# Substitutions in a minibinder against a bacterial RES domain protein

The target is a bacterial RES domain-containing protein, possibly a single domain of a larger chain. Its binding site combines helices, strands and loops, with hydrophobic side chains lying among charged and polar ones.

Target sequence: MILYRIAKKKYAEDLSGYGAKITGGRWNRKGLPALYLAESRSLSILEIIVHCNTITDLNGRILLSIEIPDKSIDTVDRAELPDKWNMKPYHSSTVNYGSNWLISNQNLLLKIPSAIVPEEYIFIANPKHKKYSKIKIIEKKLFEPDQRLVLLETTNLL

Starting binder, 85 residues: MSRAERKLERIKKALKKNYDTGSPDMYAEFQGDNPFLSDDGREMFELIEKAKKKGKTADEVIEVLEEAAKKGSSDYADYLEEKLQ

Structure prediction before any mutation:
Amino acid sequence: MILYRIAKKKYAEDLSGYGAKITGGRWNRKGLPALYLAESRSLSILEIIVHCNTITDLNGRILLSIEIPDKSIDTVDRAELPDKWNMKPYHSSTVNYGSNWLISNQNLLLKIPSAIVPEEYIFIANPKHKKYSKIKIIEKKLFEPDQRLVLLETTNLL
Amino acid sequence: MSRAERKLERIKKALKKNYDTGSPDMYAEFQGDNPFLSDDGREMFELIEKAKKKGKTADEVIEVLEEAAKKGSSDYADYLEEKLQ
């Protein structure tokens, strides 16, 4: 299957999950490498737009198409989601859930509802998994935000 | 305040609180709550470590970010990297 991520040009070849290791995230604590991927190009764009400093800062980033040839996927059961799993700022319950999954290292991917579009999915790839070397970038495309989004921002509508 | 201005104020507050300790809270303001922007947090982590090695204080880093904002730049990492050369 193909999953998507928008990366800064200088890090576009680096699939180590080091950025998430440094900062932590909704589903991983600091110290655990993780690669966050979206099921679609549009979801990958939404995931960065909601948190970027300005939309124009996203110009010149790289939209990555990443092939996952293995189907080693754990799916988060919606009935088993931690309470406040989509809260802002994120809650330690999802951090602990994803961190425990990473440490268990049983599967390559964790399929998780998006906190932005809960009917859609993001994925966490575990860089420590034995099959991680099979993940490959199959396309790199220059990303430029649609100018209508830039216009909304410059008129303070965003 | 604009989105960028509100974000700058949160960044400044986080730097004042966390610069010397390197708390992850400091880098969260550069990326938000989702590691789809973790490249931004990583880049700023590397630059702040460089600034510390050059003996820069939190206030000196904040002045650079404020200067970038006055010039209309919101790519704070690029601006800081240029000033650290």

Every structure and binding effect here is computed by a predictive model rather than measured. Each mutant is compared with the baseline, the best design so far, and every substitution is in the binder.

## Arginine in place of Ser2

Ser2, in the opening loop, only grazes target Asn156. Arginine is predicted to be harmless. It finds no lasting partner, so this position probably contributes little.

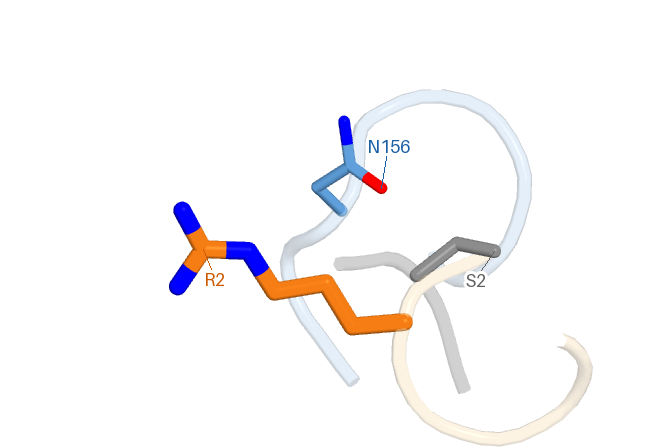
Arginine replaces Ser2 near target Asn156, with the old side chain gray, the new one orange and the target blue. Only one of the repeated predictions is pictured each time, with dashes for its possible hydrogen bonds; only those that persist from model to model count as bonds in the text.

## Phenylalanine in place of Leu37

The loop residue Leu37 rests against target Ile48, His51 and Cys52. With phenylalanine, computed binding holds steady. The ring meets the same residues, apparently matching leucine's hydrophobic contact without improving it.

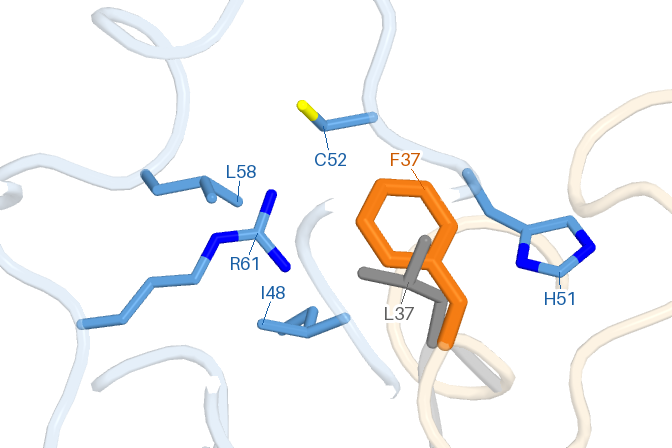
Phenylalanine replaces Leu37 near target Ile48, His51 and Cys52.

## Threonine in place of Arg42

From helix 3, Arg42 lies across target Tyr11, Tyr18, Gly19 and Ile22 and forms a salt bridge with target Asp14. Threonine leaves computed binding about level. It retains only the tyrosine contacts, suggesting that the salt bridge is dispensable.

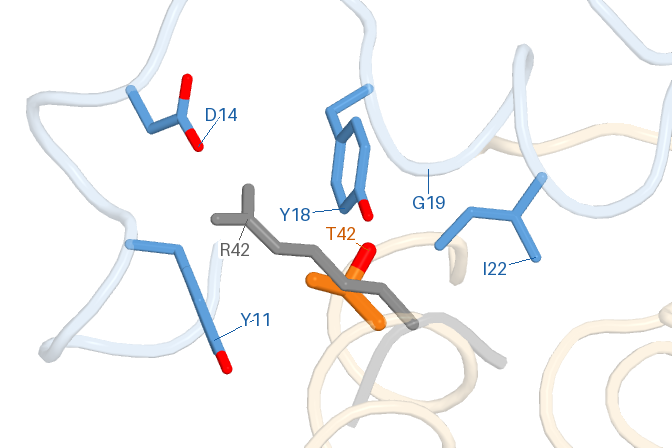
Threonine replaces Arg42 near target Tyr11, Asp14, Tyr18, Gly19 and Ile22.

## Tyrosine in place of Asp40

Asp40, also in helix 3, pairs its charge with target Arg61. Computed binding goes down with tyrosine, which merely brushes target Lys8 and Asn53. Losing the salt bridge is the likely cost, though binder Ser38 also loses its hydrogen bond to target Arg5.

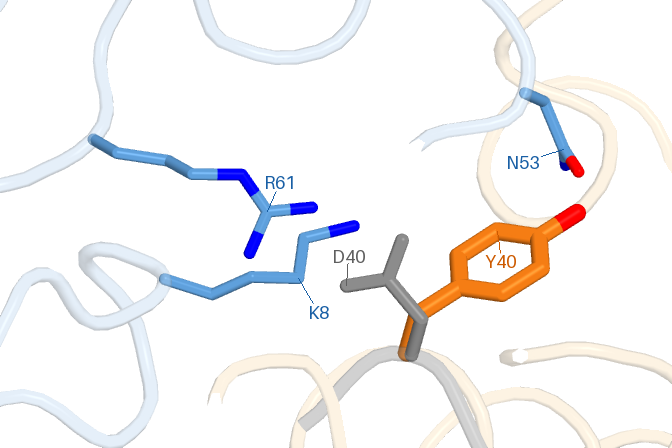
Tyrosine replaces Asp40 near target Lys8, Asn53 and Arg61.

## Isoleucine in place of Pro24

Pro24 sits in the loop before helix 2, against target Lys30. The isoleucine mutant is predicted to bind about as well. Its side chain only skims target Ile22 and Lys30, so extra hydrophobic bulk seems to add little.

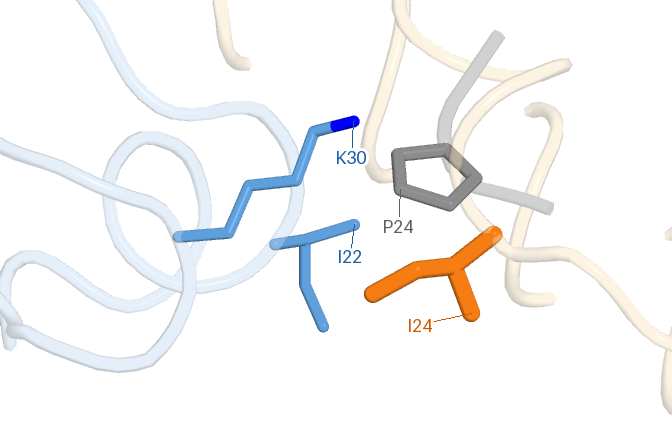
Isoleucine replaces Pro24 near target Ile22 and Lys30, with the old binder laid onto the new pose.

## Phenylalanine in place of Tyr27

Tyr27 in helix 2 has only a glancing contact with target Thr23. Removing its hydroxyl is predicted to be harmless. Phenylalanine makes no consistent contact, as suits a peripheral position.

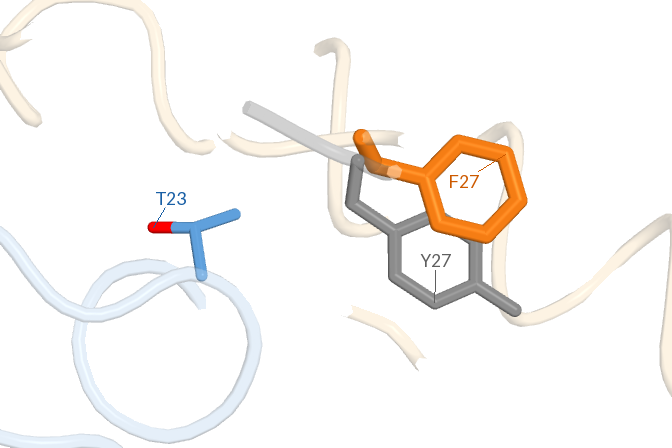
Phenylalanine replaces Tyr27 near target Thr23.

## Serine in place of Ala4

Ala4 in helix 1 lightly touches target Asn53 and Thr54. Computed binding is essentially unchanged by serine, whose contact is just as faint and whose hydroxyl gains no bond to the target.

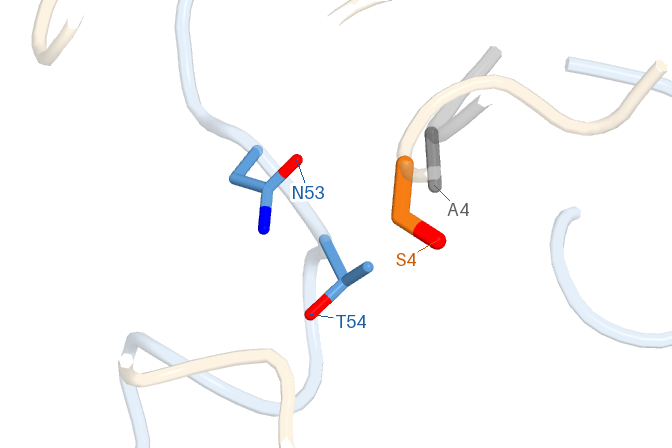
Serine replaces Ala4 near target Asn53 and Thr54.

## Leucine in place of Gln31

Gln31 in helix 2 leans on target Thr23, hydrogen bonding to it and to the backbone of target Gly24. Leucine is predicted to be harmless. It loses both bonds and scarcely reaches Thr23, implying that this baseline does not depend on them.

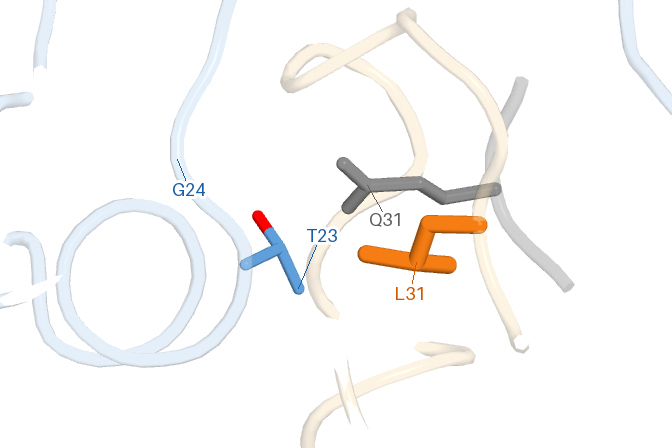
Leucine replaces Gln31 near target Thr23 and Gly24.

## Threonine in place of Pro24

The baseline still has Pro24 against target Lys30. With threonine, computed binding goes up sharply, and this mutant becomes the baseline. Thr24 nestles against target Ile22 and hydrogen bonds to its backbone, while binder Ser74 tightens its contact with target Asn53. Isoleucine is also branched but brought no gain, so threonine's smaller size and hydroxyl are the likely advantages.

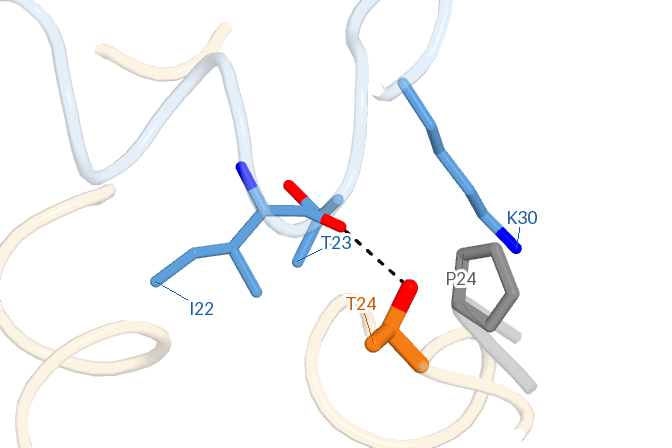
Threonine replaces Pro24 near target Ile22, Thr23 and Lys30.

## Tyrosine in place of Phe45

Phe45 in helix 3 covers target Ile22. Adding a hydroxyl makes no appreciable difference to computed binding. Tyrosine keeps the contact, which presumably relies on the ring.

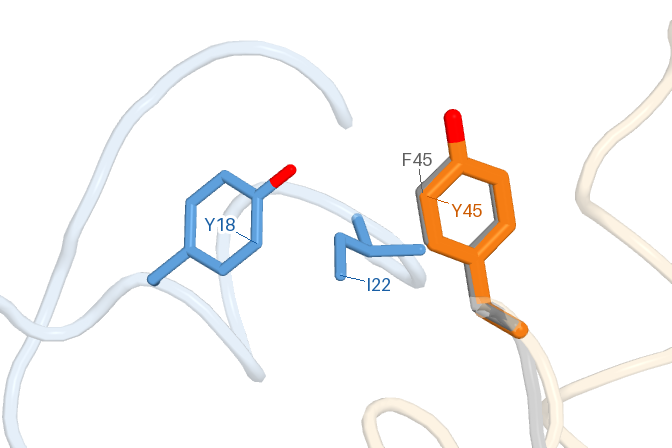
Tyrosine replaces Phe45 near target Tyr18 and Ile22.

## Arginine in place of Asp39

Asp39 in helix 3 fits against target Lys8 and Tyr11 and hydrogen bonds to the Lys8 backbone. Arginine is predicted to be severely harmful. The model cannot place this mutant reliably, so its contacts are unknown. A long, positive side chain plausibly clashes with a snug site beside target Arg5 and Lys8.

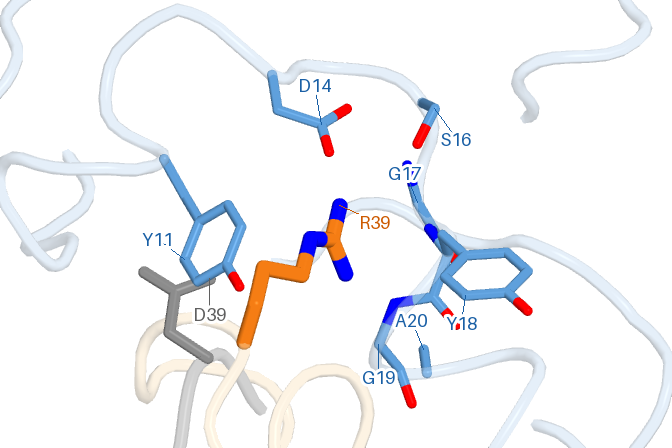
Arginine replaces Asp39, with target Tyr11, Asp14 and Ser16 through Ala20 drawn.

## Isoleucine in place of Leu37

Leu37 still contacts target Ile48, His51 and Cys52. Its isomer isoleucine sends computed binding down. The partners are the same, so local contacts do not explain the drop. Branching nearer the backbone may shift the loop, and binder Thr24 does stop packing against target Ile22.

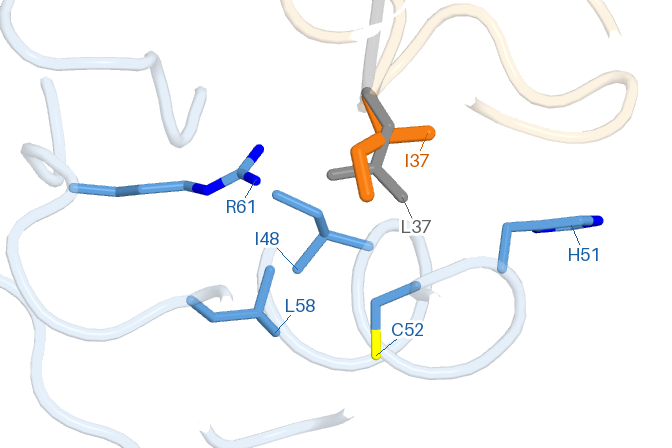
Isoleucine replaces Leu37 near target Ile48, His51 and Cys52.

## Tyrosine in place of Leu37

Tyrosine now takes leucine's place against the same three target residues. The substitution is predicted to be harmful. Only the Ile48 contact survives, and binder Thr24 loses its hold on target Ile22. Since phenylalanine was tolerated on the earlier baseline, the hydroxyl is a likelier problem than the ring.

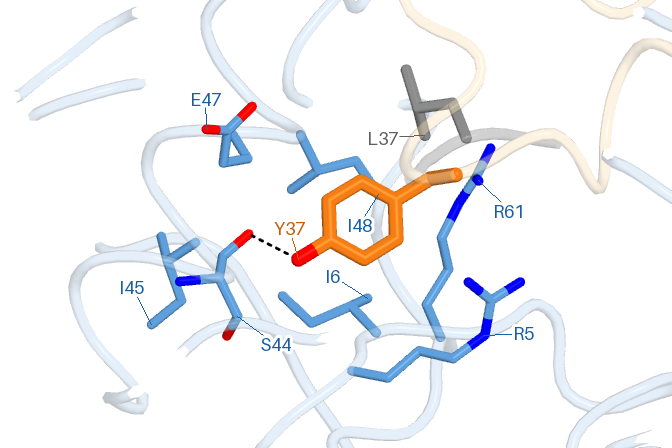
Tyrosine replaces Leu37 near target Arg5, Glu47, Ile48 and Arg61.

## Arginine in place of Gln31

In this baseline, Gln31 touches and hydrogen bonds to target Thr23. Computed binding goes down with arginine. It bonds to target Thr23, Gly24 and Tyr90, but binder Thr24 and Arg42 both lose contact with target Ile22. The added bonds seem to come at the expense of a more valuable fit nearby.

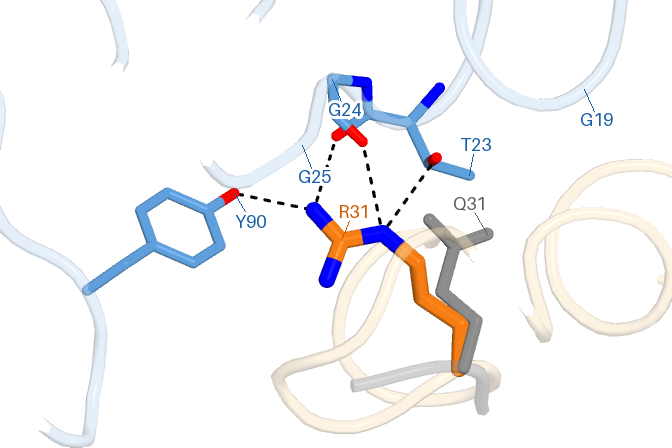
Arginine replaces Gln31 near target Thr23, Gly24 and Tyr90.

## Tryptophan in place of Arg42

Arg42 now lies on target Tyr11, Tyr18 and Ile22, keeping its salt bridge with target Asp14. Tryptophan is predicted to be helpful and joins Thr24 in the baseline. Its broad ring spans all four residues plus target Gly19, and binder Ala28 settles against target Thr23. Given that threonine was neutral, this patch appears to reward broad coverage more than charge.

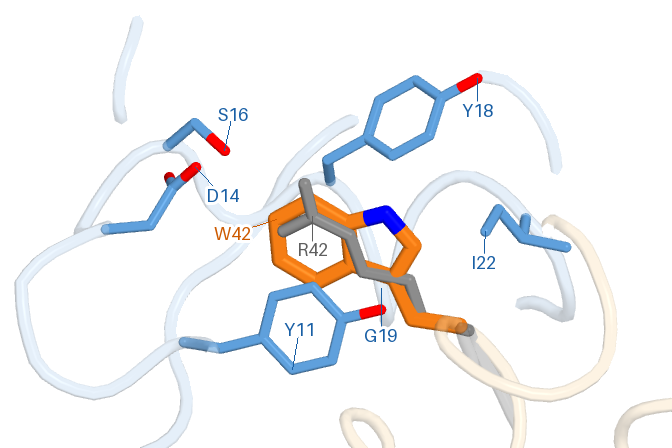
Tryptophan replaces Arg42 near target Tyr11, Asp14, Tyr18, Gly19 and Ile22.

## Serine in place of Ala28

Ala28 in helix 2 presses against target Thr23. Serine is predicted to be harmful. That contact loosens, and binder Gly32 loses a backbone hydrogen bond to target His51. A nonpolar methyl probably suits this close approach better than a hydroxyl.

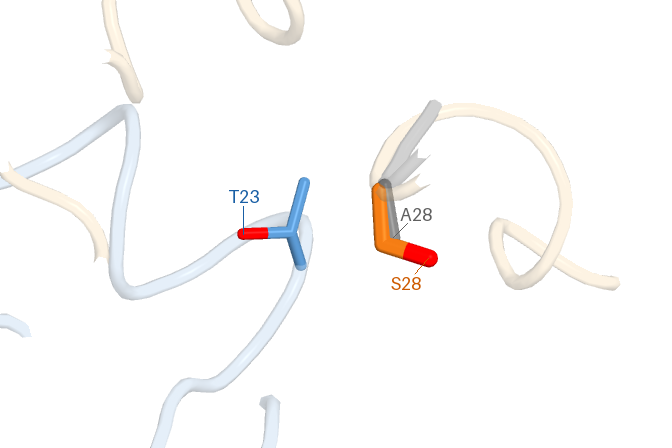
Serine replaces Ala28 near target Thr23.

## Tryptophan in place of Glu43

Glu43 in helix 3 forms a salt bridge with target Lys8 and contacts target Tyr11. Computed binding goes down steeply with tryptophan. The ring lies against target Lys8, Lys10 and Tyr11, but the salt bridge is gone, and binder Arg3 and Lys7 lose hydrogen bonds to the target backbone. Lost charge and added bulk may both contribute.

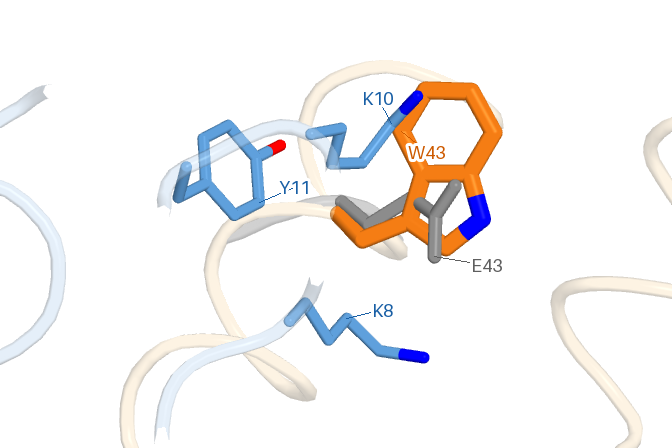
Tryptophan replaces Glu43 near target Lys8, Lys10 and Tyr11.

## Asparagine in place of Asp40

Asp40 remains paired with target Arg61. Asparagine, similar in shape but uncharged, is predicted to be harmful. It still hydrogen bonds to Arg61, so this result and the tyrosine mutant together suggest that the negative charge matters.

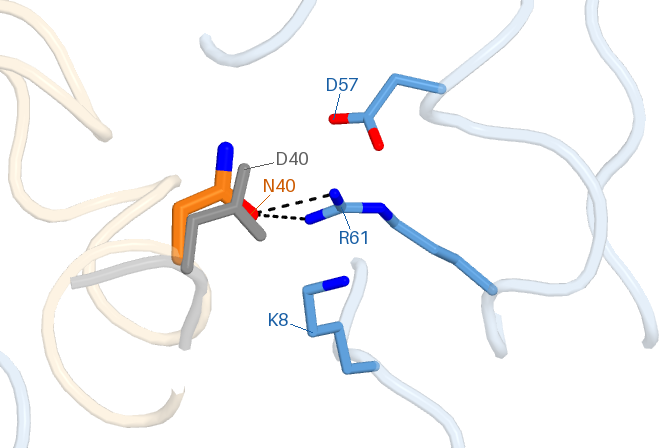
Asparagine replaces Asp40 near target Lys8, Asp57 and Arg61.

## The resulting design

The best design carries threonine in place of Pro24 and tryptophan in place of Arg42. Its interface is modelled with confidence, and its computed binding is far above that of the starting binder.

Final sequence: MSRAERKLERIKKALKKNYDTGSTDMYAEFQGDNPFLSDDGWEMFELIEKAKKKGKTADEVIEVLEEAAKKGSSDYADYLEEKLQ

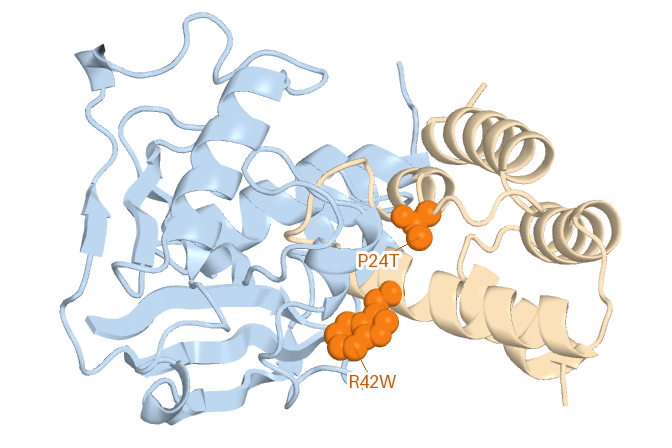
The final complex shows the target in pale blue, the binder in pale orange and the substituted side chains as orange spheres.

## What the target wants from a binder

The predictions favor a small hydrogen-bonding side chain at binder position 24, against target Ile22, and a broad aromatic at 42, over target Tyr11 and Tyr18. Alanine suits 28, and either phenylalanine or tyrosine serves at 45.

They also favor keeping binder Asp39, Asp40 and Glu43, which pair with target Arg5, Arg61 and Lys8 respectively. Position 37 prefers leucine, or possibly phenylalanine, against target Ile48, His51 and Cys52. Binder Arg3, Lys7, Asn34, Pro35, Phe36, Ser38, Glu46 and Ser74 also carry modelled contacts, but their preferences are untested.

The predictions argue against bulky or uncharged replacements for those three acidic residues, isoleucine or tyrosine at 37, serine at 28 and arginine at 31. Added contacts appear worthwhile only when they leave the surrounding fit intact, especially at target Ile22.